The target is a PadR-family DNA-binding transcriptional regulator from Actinomycetes: MMMRPHHRNHHHRHRHGPFGGGGRSGRQRRGNVRAAVLSLLAERPMHGYEIIQEIARRTGGAWSPSPGSVYPTLQMLADEGLVSAVEEGGKKLFTLTERGRTEHTAPPWRDIDIQLDPADGELRTAVRLLGSAMEQISHAGTAEQKTRATELYNELRRKLYAILAEE

The starting design is a minibinder of 88 residues: SFSEALREFIDLLKDGDGAAFKIIADFLRSQGFTKLADRFEKAAKAKEDDPESEFAKEAIKDMIEIIKSAKSEKQAVESLKDFLQDMD

This is the structural model for those sequences.
Amino acid sequence: MMMRPHHRNHHHRHRHGPFGGGGRSGRQRRGNVRAAVLSLLAERPMHGYEIIQEIARRTGGAWSPSPGSVYPTLQMLADEGLVSAVEEGGKKLFTLTERGRTEHTAPPWRDIDIQLDPADGELRTAVRLLGSAMEQISHAGTAEQKTRATELYNELRRKLYAILAEE
Amino acid sequence: SFSEALREFIDLLKDGDGAAFKIIADFLRSQGFTKLADRFEKAAKAKEDDPESEFAKEAIKDMIEIIKSAKSEKQAVESLKDFLQDMD
């Protein structure tokens, strides 16, 4: 009964909800936002939005925590004295305190692959690698290289939609 | 004060629907988030499937989640402020 396949192809579902939309509703991880935040800040200072993006990037989209989970967690960690913040360009840049380093544990995403559907994990990895390649072309490509990459990207996008249309 | 304005804003978000974009824009502008306010005003005039409408709906959802997840009014205020600063 689920199957109401028909009009599957309303173009608005294809607006490249640039990956982010779906990611906000991704699966919960066994680790928690607290451990992820501490682990990331142990590497370098970050803004709240960067932490959200980095968790998604490191888990291939399998875990895309919402602002509603990350921002209150940052405030709790600040209240506990584990992180501190400074203003940078009108935004808060969070850093790990000495006490926070003591509480730092292994990042929760190291166990993420055990919980993923193997096909989903492989797909997310491929998407990440493609994004890296496209970014390199954007930064260092000639105009001709950018044009050719755009053509390939558009063809790939069309072929991917064709896969979804197959039943 | 910002805290008093935020309490009213929280009540608006709890009762709000997509038609509240203009009211939210006015609040954001009054608090100095002018770029974000402009986006909410565009969303108020946009068609339902427009990218600006989707942005506004997602931002509202995020703000409500921040408010619900906070353990105190002070934490809600600070978290929401940080979020809005990042969005602006």

The site centres on the target helix carrying P67, G68, Y71, P72 and Q75, flanked by S66, Y49 and the strand residue K92. The binder meets it with helices 4 and 5. On helix 4, E65 hydrogen-bonds to target S66, and S69 to the backbone of target G68. Helix 5 gathers S79, D82, F83 and D86 around target Y71, while its E78 and D82 form salt bridges with target K92.

All structures here are computed, and the effect of each edit is inferred from those predictions, not measured. Edits always name binder residues, and each step is built on and compared with the best design so far.

## Step 1

Where E58S+E65A+Q75K+S79V is made, predicted affinity falls sharply. The variant has no reliable placement, so only the old contacts can guide us. Alanine cannot keep E65's hydrogen bond to target S66, and a branched valine may crowd target Y71 and P72, where S79 sat.

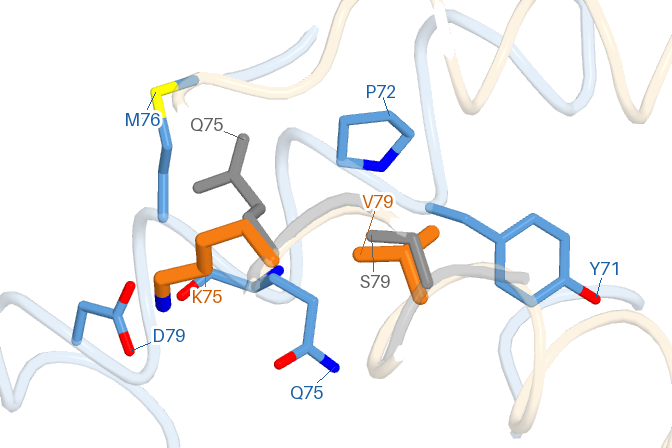
S79V and Q75K laid onto the earlier pose near target Y71, P72 and Q75, with old side chains gray, new ones orange and target residues blue. Each close-up shows one of several predicted models, with close polar atoms joined by dashes; the text counts only contacts that most of the models share.

## Step 2

The F83Y+L84I+Q85E variant's affinity is estimated to be far lower. The binder moves, although Y83 still lies against target P67 and Y71, and position 84 stays off the interface. E85 brings a negative charge near target E87, a plausible source of repulsion.

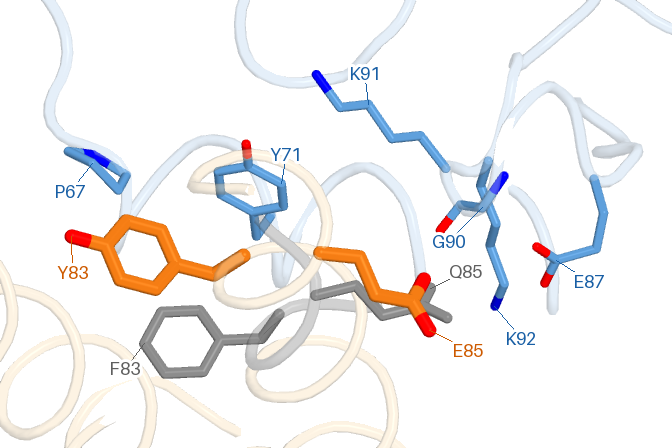
F83Y and Q85E with target P67, Y71 and E87.

## Step 3

Per the model, binding after E65P+S79Q+F83Y+D86Q moves steeply downward. No dependable pose emerges. Proline may disturb helix 4 besides removing the bond to target S66, and glutamine may not reproduce D86's hydrogen bonds to the target's Y49 backbone and Y71.

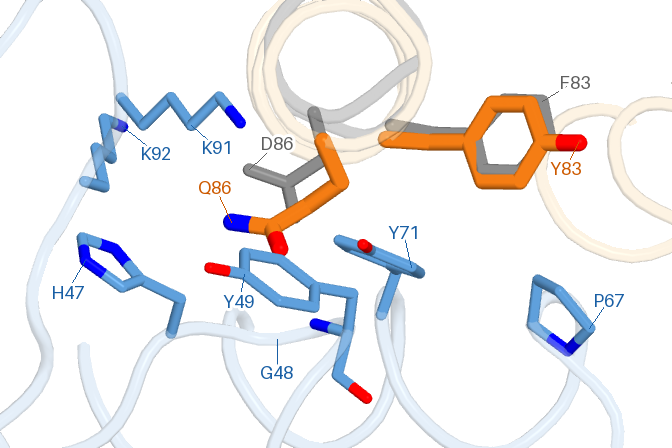
D86Q and F83Y laid onto the earlier pose beside target Y49, P67 and Y71.

## Step 4

The computed call for E54K+D62M+E78G is a large loss. In a shifted pose, M62 still touches target P67 and K54 remains out of contact. Glycine at 78 gives up the salt bridge to target K92, only grazes target Q75, and may loosen helix 5.

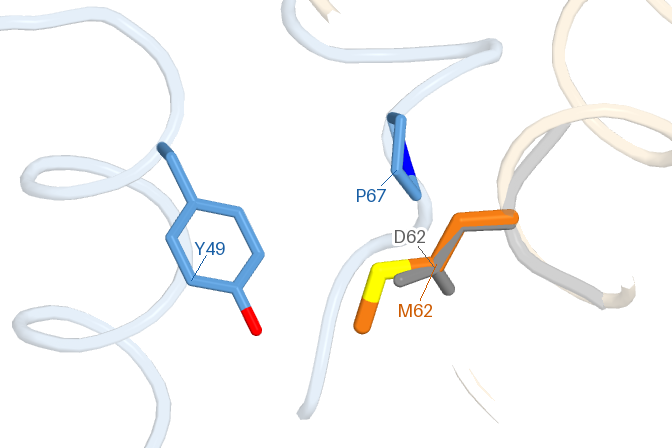
D62M by target Y49 and P67, with the old binder laid onto the new pose.

## Step 5

Consider I66V+K71E+E78R, which is predicted to worsen binding greatly. V66 keeps target P67 and G68, and E71 settles against target M76. The charge reversal at 78 trades a salt bridge with target K92 for one with target D79 as the binder shifts, and the new pairing evidently does not rescue the variant.

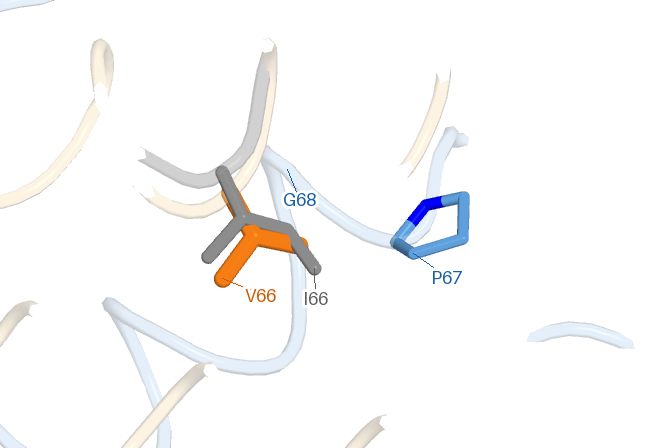
I66V by target P67 and G68, with the old binder laid onto the new pose.

## Step 6

What E58P+E65Q+K71N does to modelled binding is reduce it severely. The pose changes, yet Q65 keeps the bond to target S66 and N71 loses only a faint touch on target M76. The contacts explain little, though a proline within helix 4 could distort it.

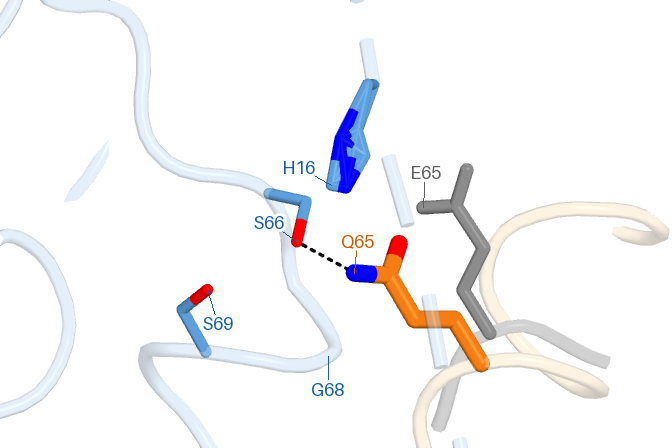
E65Q near target S66 and G68, with the old binder laid onto the new pose.

## Step 7

With D11N+A70S+F83Y, predicted affinity climbs, and this becomes the best design so far. Y83 keeps the ring contacts with target P67 and Y71, S70 brushes target P72, and N11 makes no lasting contact. Binder D86 gains a hydrogen bond to the backbone of target G48. No edit can be credited alone, but the losses in steps 2 and 3 now seem to stem from F83Y's companions or those combinations.

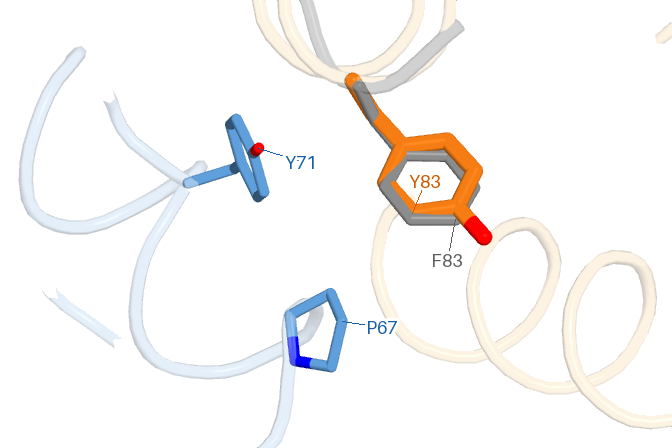
F83Y against target P67 and Y71.

## Step 8

Affinity for E65D+I66L+Q75M+Q85R is estimated to be lower. M75 reaches target P72 and M76, and R85 lies along target K91, placing like charges together. L66 exchanges target P67 for G68, while the shorter D65 loses even a light touch on target S66. A poorer fit along helix 4 may contribute.

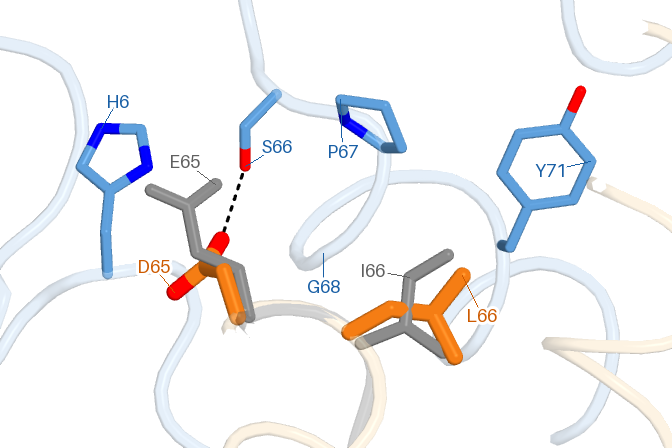
I66L and E65D near target S66, P67, G68 and Y71, with the old binder laid onto the new pose.

## Step 9

After D62N+S69N+Q75A+D82W, modelled binding moves upward, and these edits are carried forward. Where D82 touched target Y71 and K92, tryptophan spreads over target Y71, L74, Q75, K92 and F94. Burying this largely nonpolar patch is the likeliest explanation, though it is not isolated. N69 keeps the bond to the target's G68 backbone and adds P72, while N62 and A75 retain their partners.

As the binder resettles, the salt bridges to target K92 disappear and I66 leaves target P67 and Y71. Binder E78 now hydrogen-bonds to target Q75, and the backbone at binder 85 and 86 to target K91.

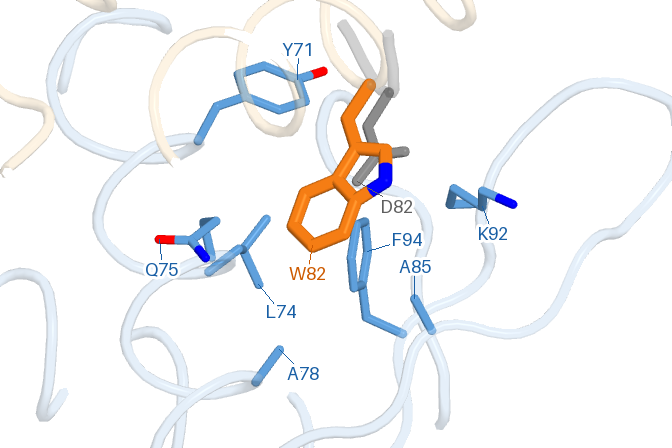
D82W among target Y71, L74, Q75, K92 and F94.

## Step 10

The predicted call for E58Q+K71R+E78Q is no real change, so the step 9 design stays. The pose shifts, but R71 rests on target M76 as lysine did. Q78 loses the hydrogen bond to target Q75 but also removes a negative charge near target D79, and these effects may cancel.

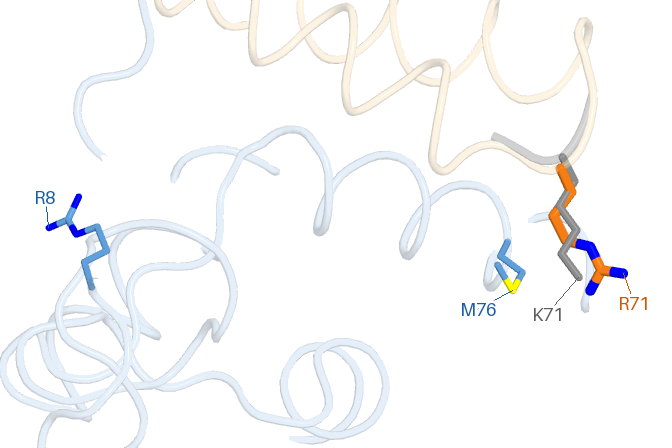
K71R near target R8 and M76.

## Step 11

Next comes E65S+N69W+S79F+D86Q, which is expected to weaken binding drastically. The model cannot place it with confidence. Large rings replace compact residues facing target G68, P72 and Y71, probably crowding that helix, and the hydrogen-bonding acids at 65 and 86 both go.

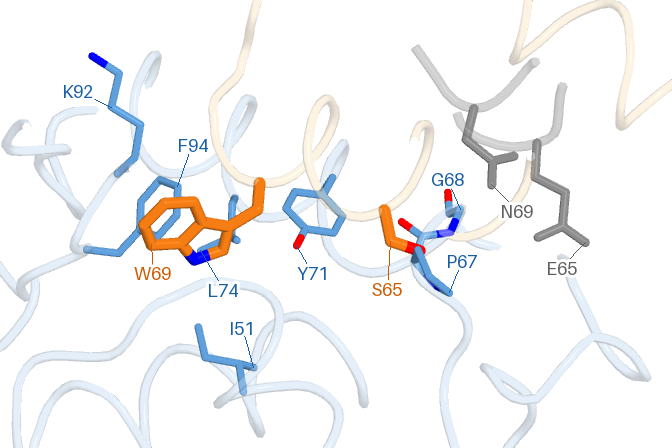
N69W and E65S laid onto the earlier pose, with target P67, G68 and Y71.

## Step 12

The computed effect of N69Y+A75Y+D86Y is to cut binding heavily. Y75 gains a hydrogen bond to target D79, but Y69 loses the one to target G68. Y86 touches target Y49 and K91 without any of the aspartate's bonds. The binder shifts, and the added bulk seems a poor substitute for those polar anchors.

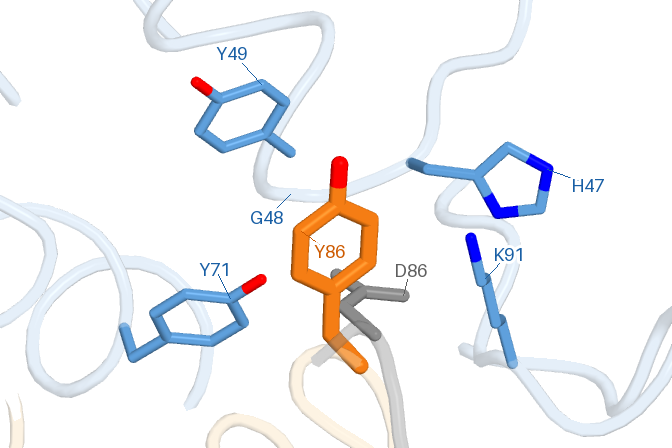
D86Y with target Y49, Y71 and K91.

## Step 13

Where N62S+S70N+K71W+Y83I is made, expected affinity plunges. The pose is uncertain. Isoleucine removes the ring that lay against target P67 and Y71, and tryptophan may be awkward in the loop by target M76, but these possibilities cannot be separated.

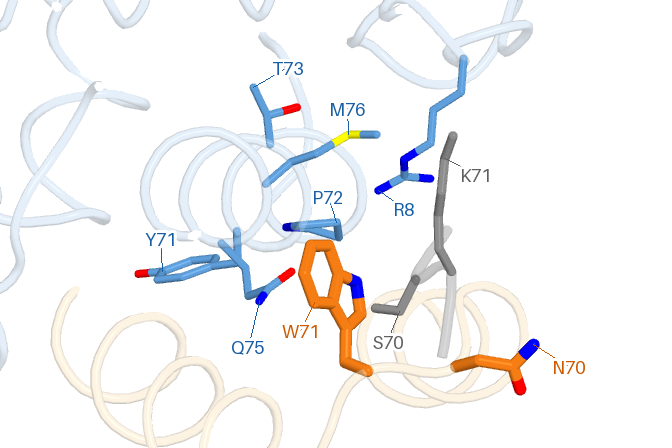
K71W and S70N laid onto the earlier pose near target P72 and M76.

## Step 14

The E58Q+E65Q+N69G+A75S variant is estimated to bind more weakly. Q65 and G69 only skim the target, losing the hydrogen bonds to its S66 and G68, and S75 hardly reaches target Q75. Binder I66 slides from target P72 to P67, and E78 loses its bond to target Q75, suggesting a generally looser fit.

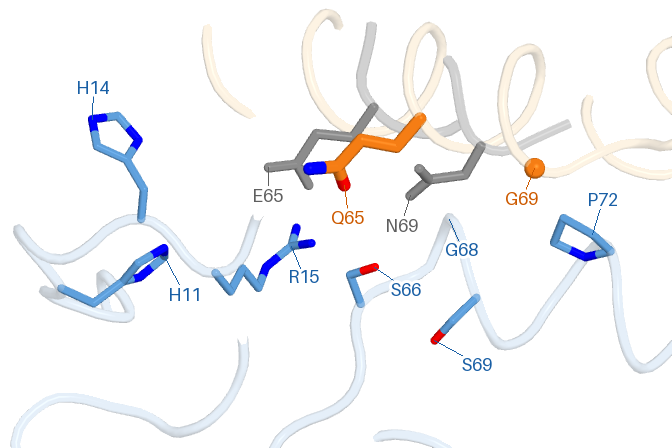
N69G and E65Q near target S66, G68 and P72.

## Step 15

Per the model, E65R+N69G+D86G+D88L sends binding far downward. No convincing complex forms. The glycines remove side chains that bonded to target G68, Y49 and Y71, and arginine reverses the charge beside target S66, so both helices probably lose their hold.

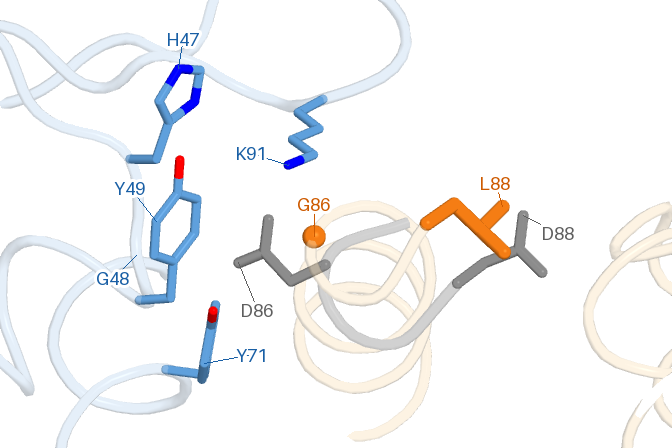
D86G and D88L near target Y49, Y71 and K91.

## Step 16

The modelled call for I66Y+N69S+E78G+S79A is a major loss. Docking is unreliable here too. Serine served at 69 earlier, so suspicion falls more on a bulky tyrosine against target G68 and P72, or on glycine removing E78's bond to target Q75. S79A may also contribute.

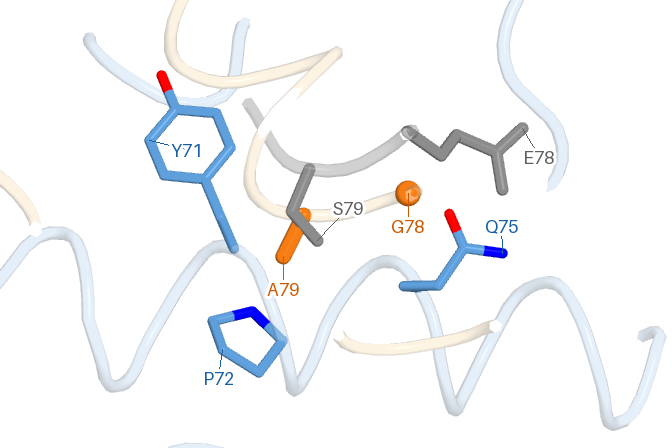
S79A and E78G by target Y71, P72 and Q75.

## Step 17

Take E65M+Y83N+D86N, which is predicted to impair binding badly. The variant finds no trustworthy pose. Methionine cannot replace E65's bond to target S66, and N83 lacks the ring that covered target P67 and Y71. N86 keeps aspartate's shape but may accept hydrogen bonds less well.

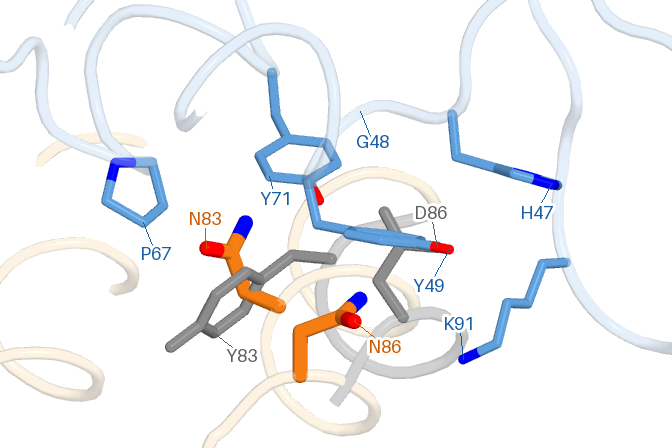
D86N and Y83N laid onto the earlier pose by target Y49, P67 and Y71.

## Step 18

What N69D+A75Y+Y83L does to predicted binding is lower it greatly. D69 leaves target G68 and P72 for a salt bridge with target R30, Y75 bonds to target D79, and L83 keeps target Y71 but loses P67. Despite other new contacts, the shifted binder loses the bonds from E78 to target Q75 and from Q85 to target K91. The new pairings may pull it from a better seat.

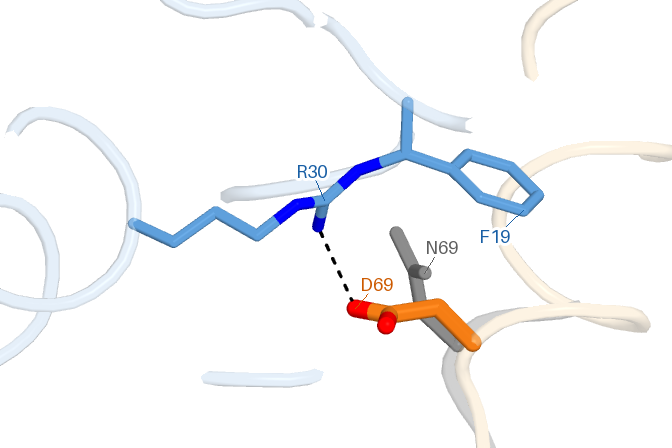
N69D near target F19 and R30, with the old binder laid onto the new pose.

## What the target wants

The best design overall comes from step 9 and carries D11N+D62N+S69N+A70S+Q75A+D82W+F83Y. It has a confidently modelled interface and is predicted to bind far better than the start.

Its sequence is: SFSEALREFINLLKDGDGAAFKIIADFLRSQGFTKLADRFEKAAKAKEDDPESEFAKEAIKNMIEIIKNSKSEKAAVESLKWYLQDMD

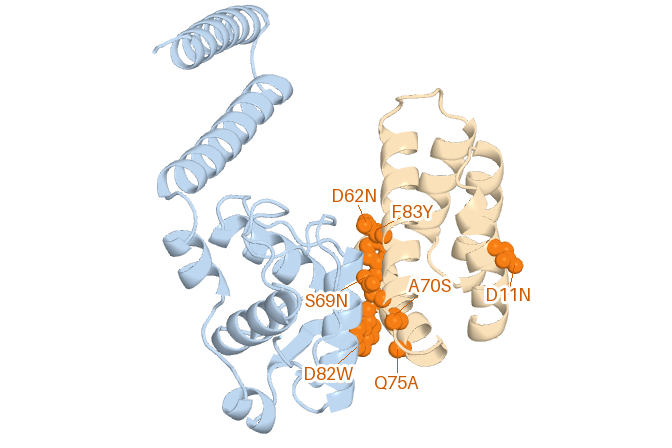
The final complex, with the target pale blue, the binder pale orange and side chains that differ from the start as orange spheres.

The predictions favor aromatic packing around target Y71, held by polar anchors on either side. Binder position 82 suits a tryptophan reaching target L74 and F94, and 83 an aromatic ring across target P67 and Y71. The favored anchors are binder D86 for the target's Y49 backbone and Y71, E65 for target S66, and N69 for the target's G68 backbone. Close to the target helix, the preferred binder residues are isoleucine at 66, alanine at 75 and serine at 79. Long polar side chains appear acceptable at binder 71 and 78.

Because edits always came in groups, these preferences are inferences. Still, every variant replacing binder E65, I66, S79 or D86 is predicted to bind worse. The predictions also argue against large rings at binder 69 and 75, a non-aromatic residue at 83, and proline or glycine within the contacting helices. New pairings with target D79 or R30 appear only in much poorer variants and are no reason to give up the central contacts.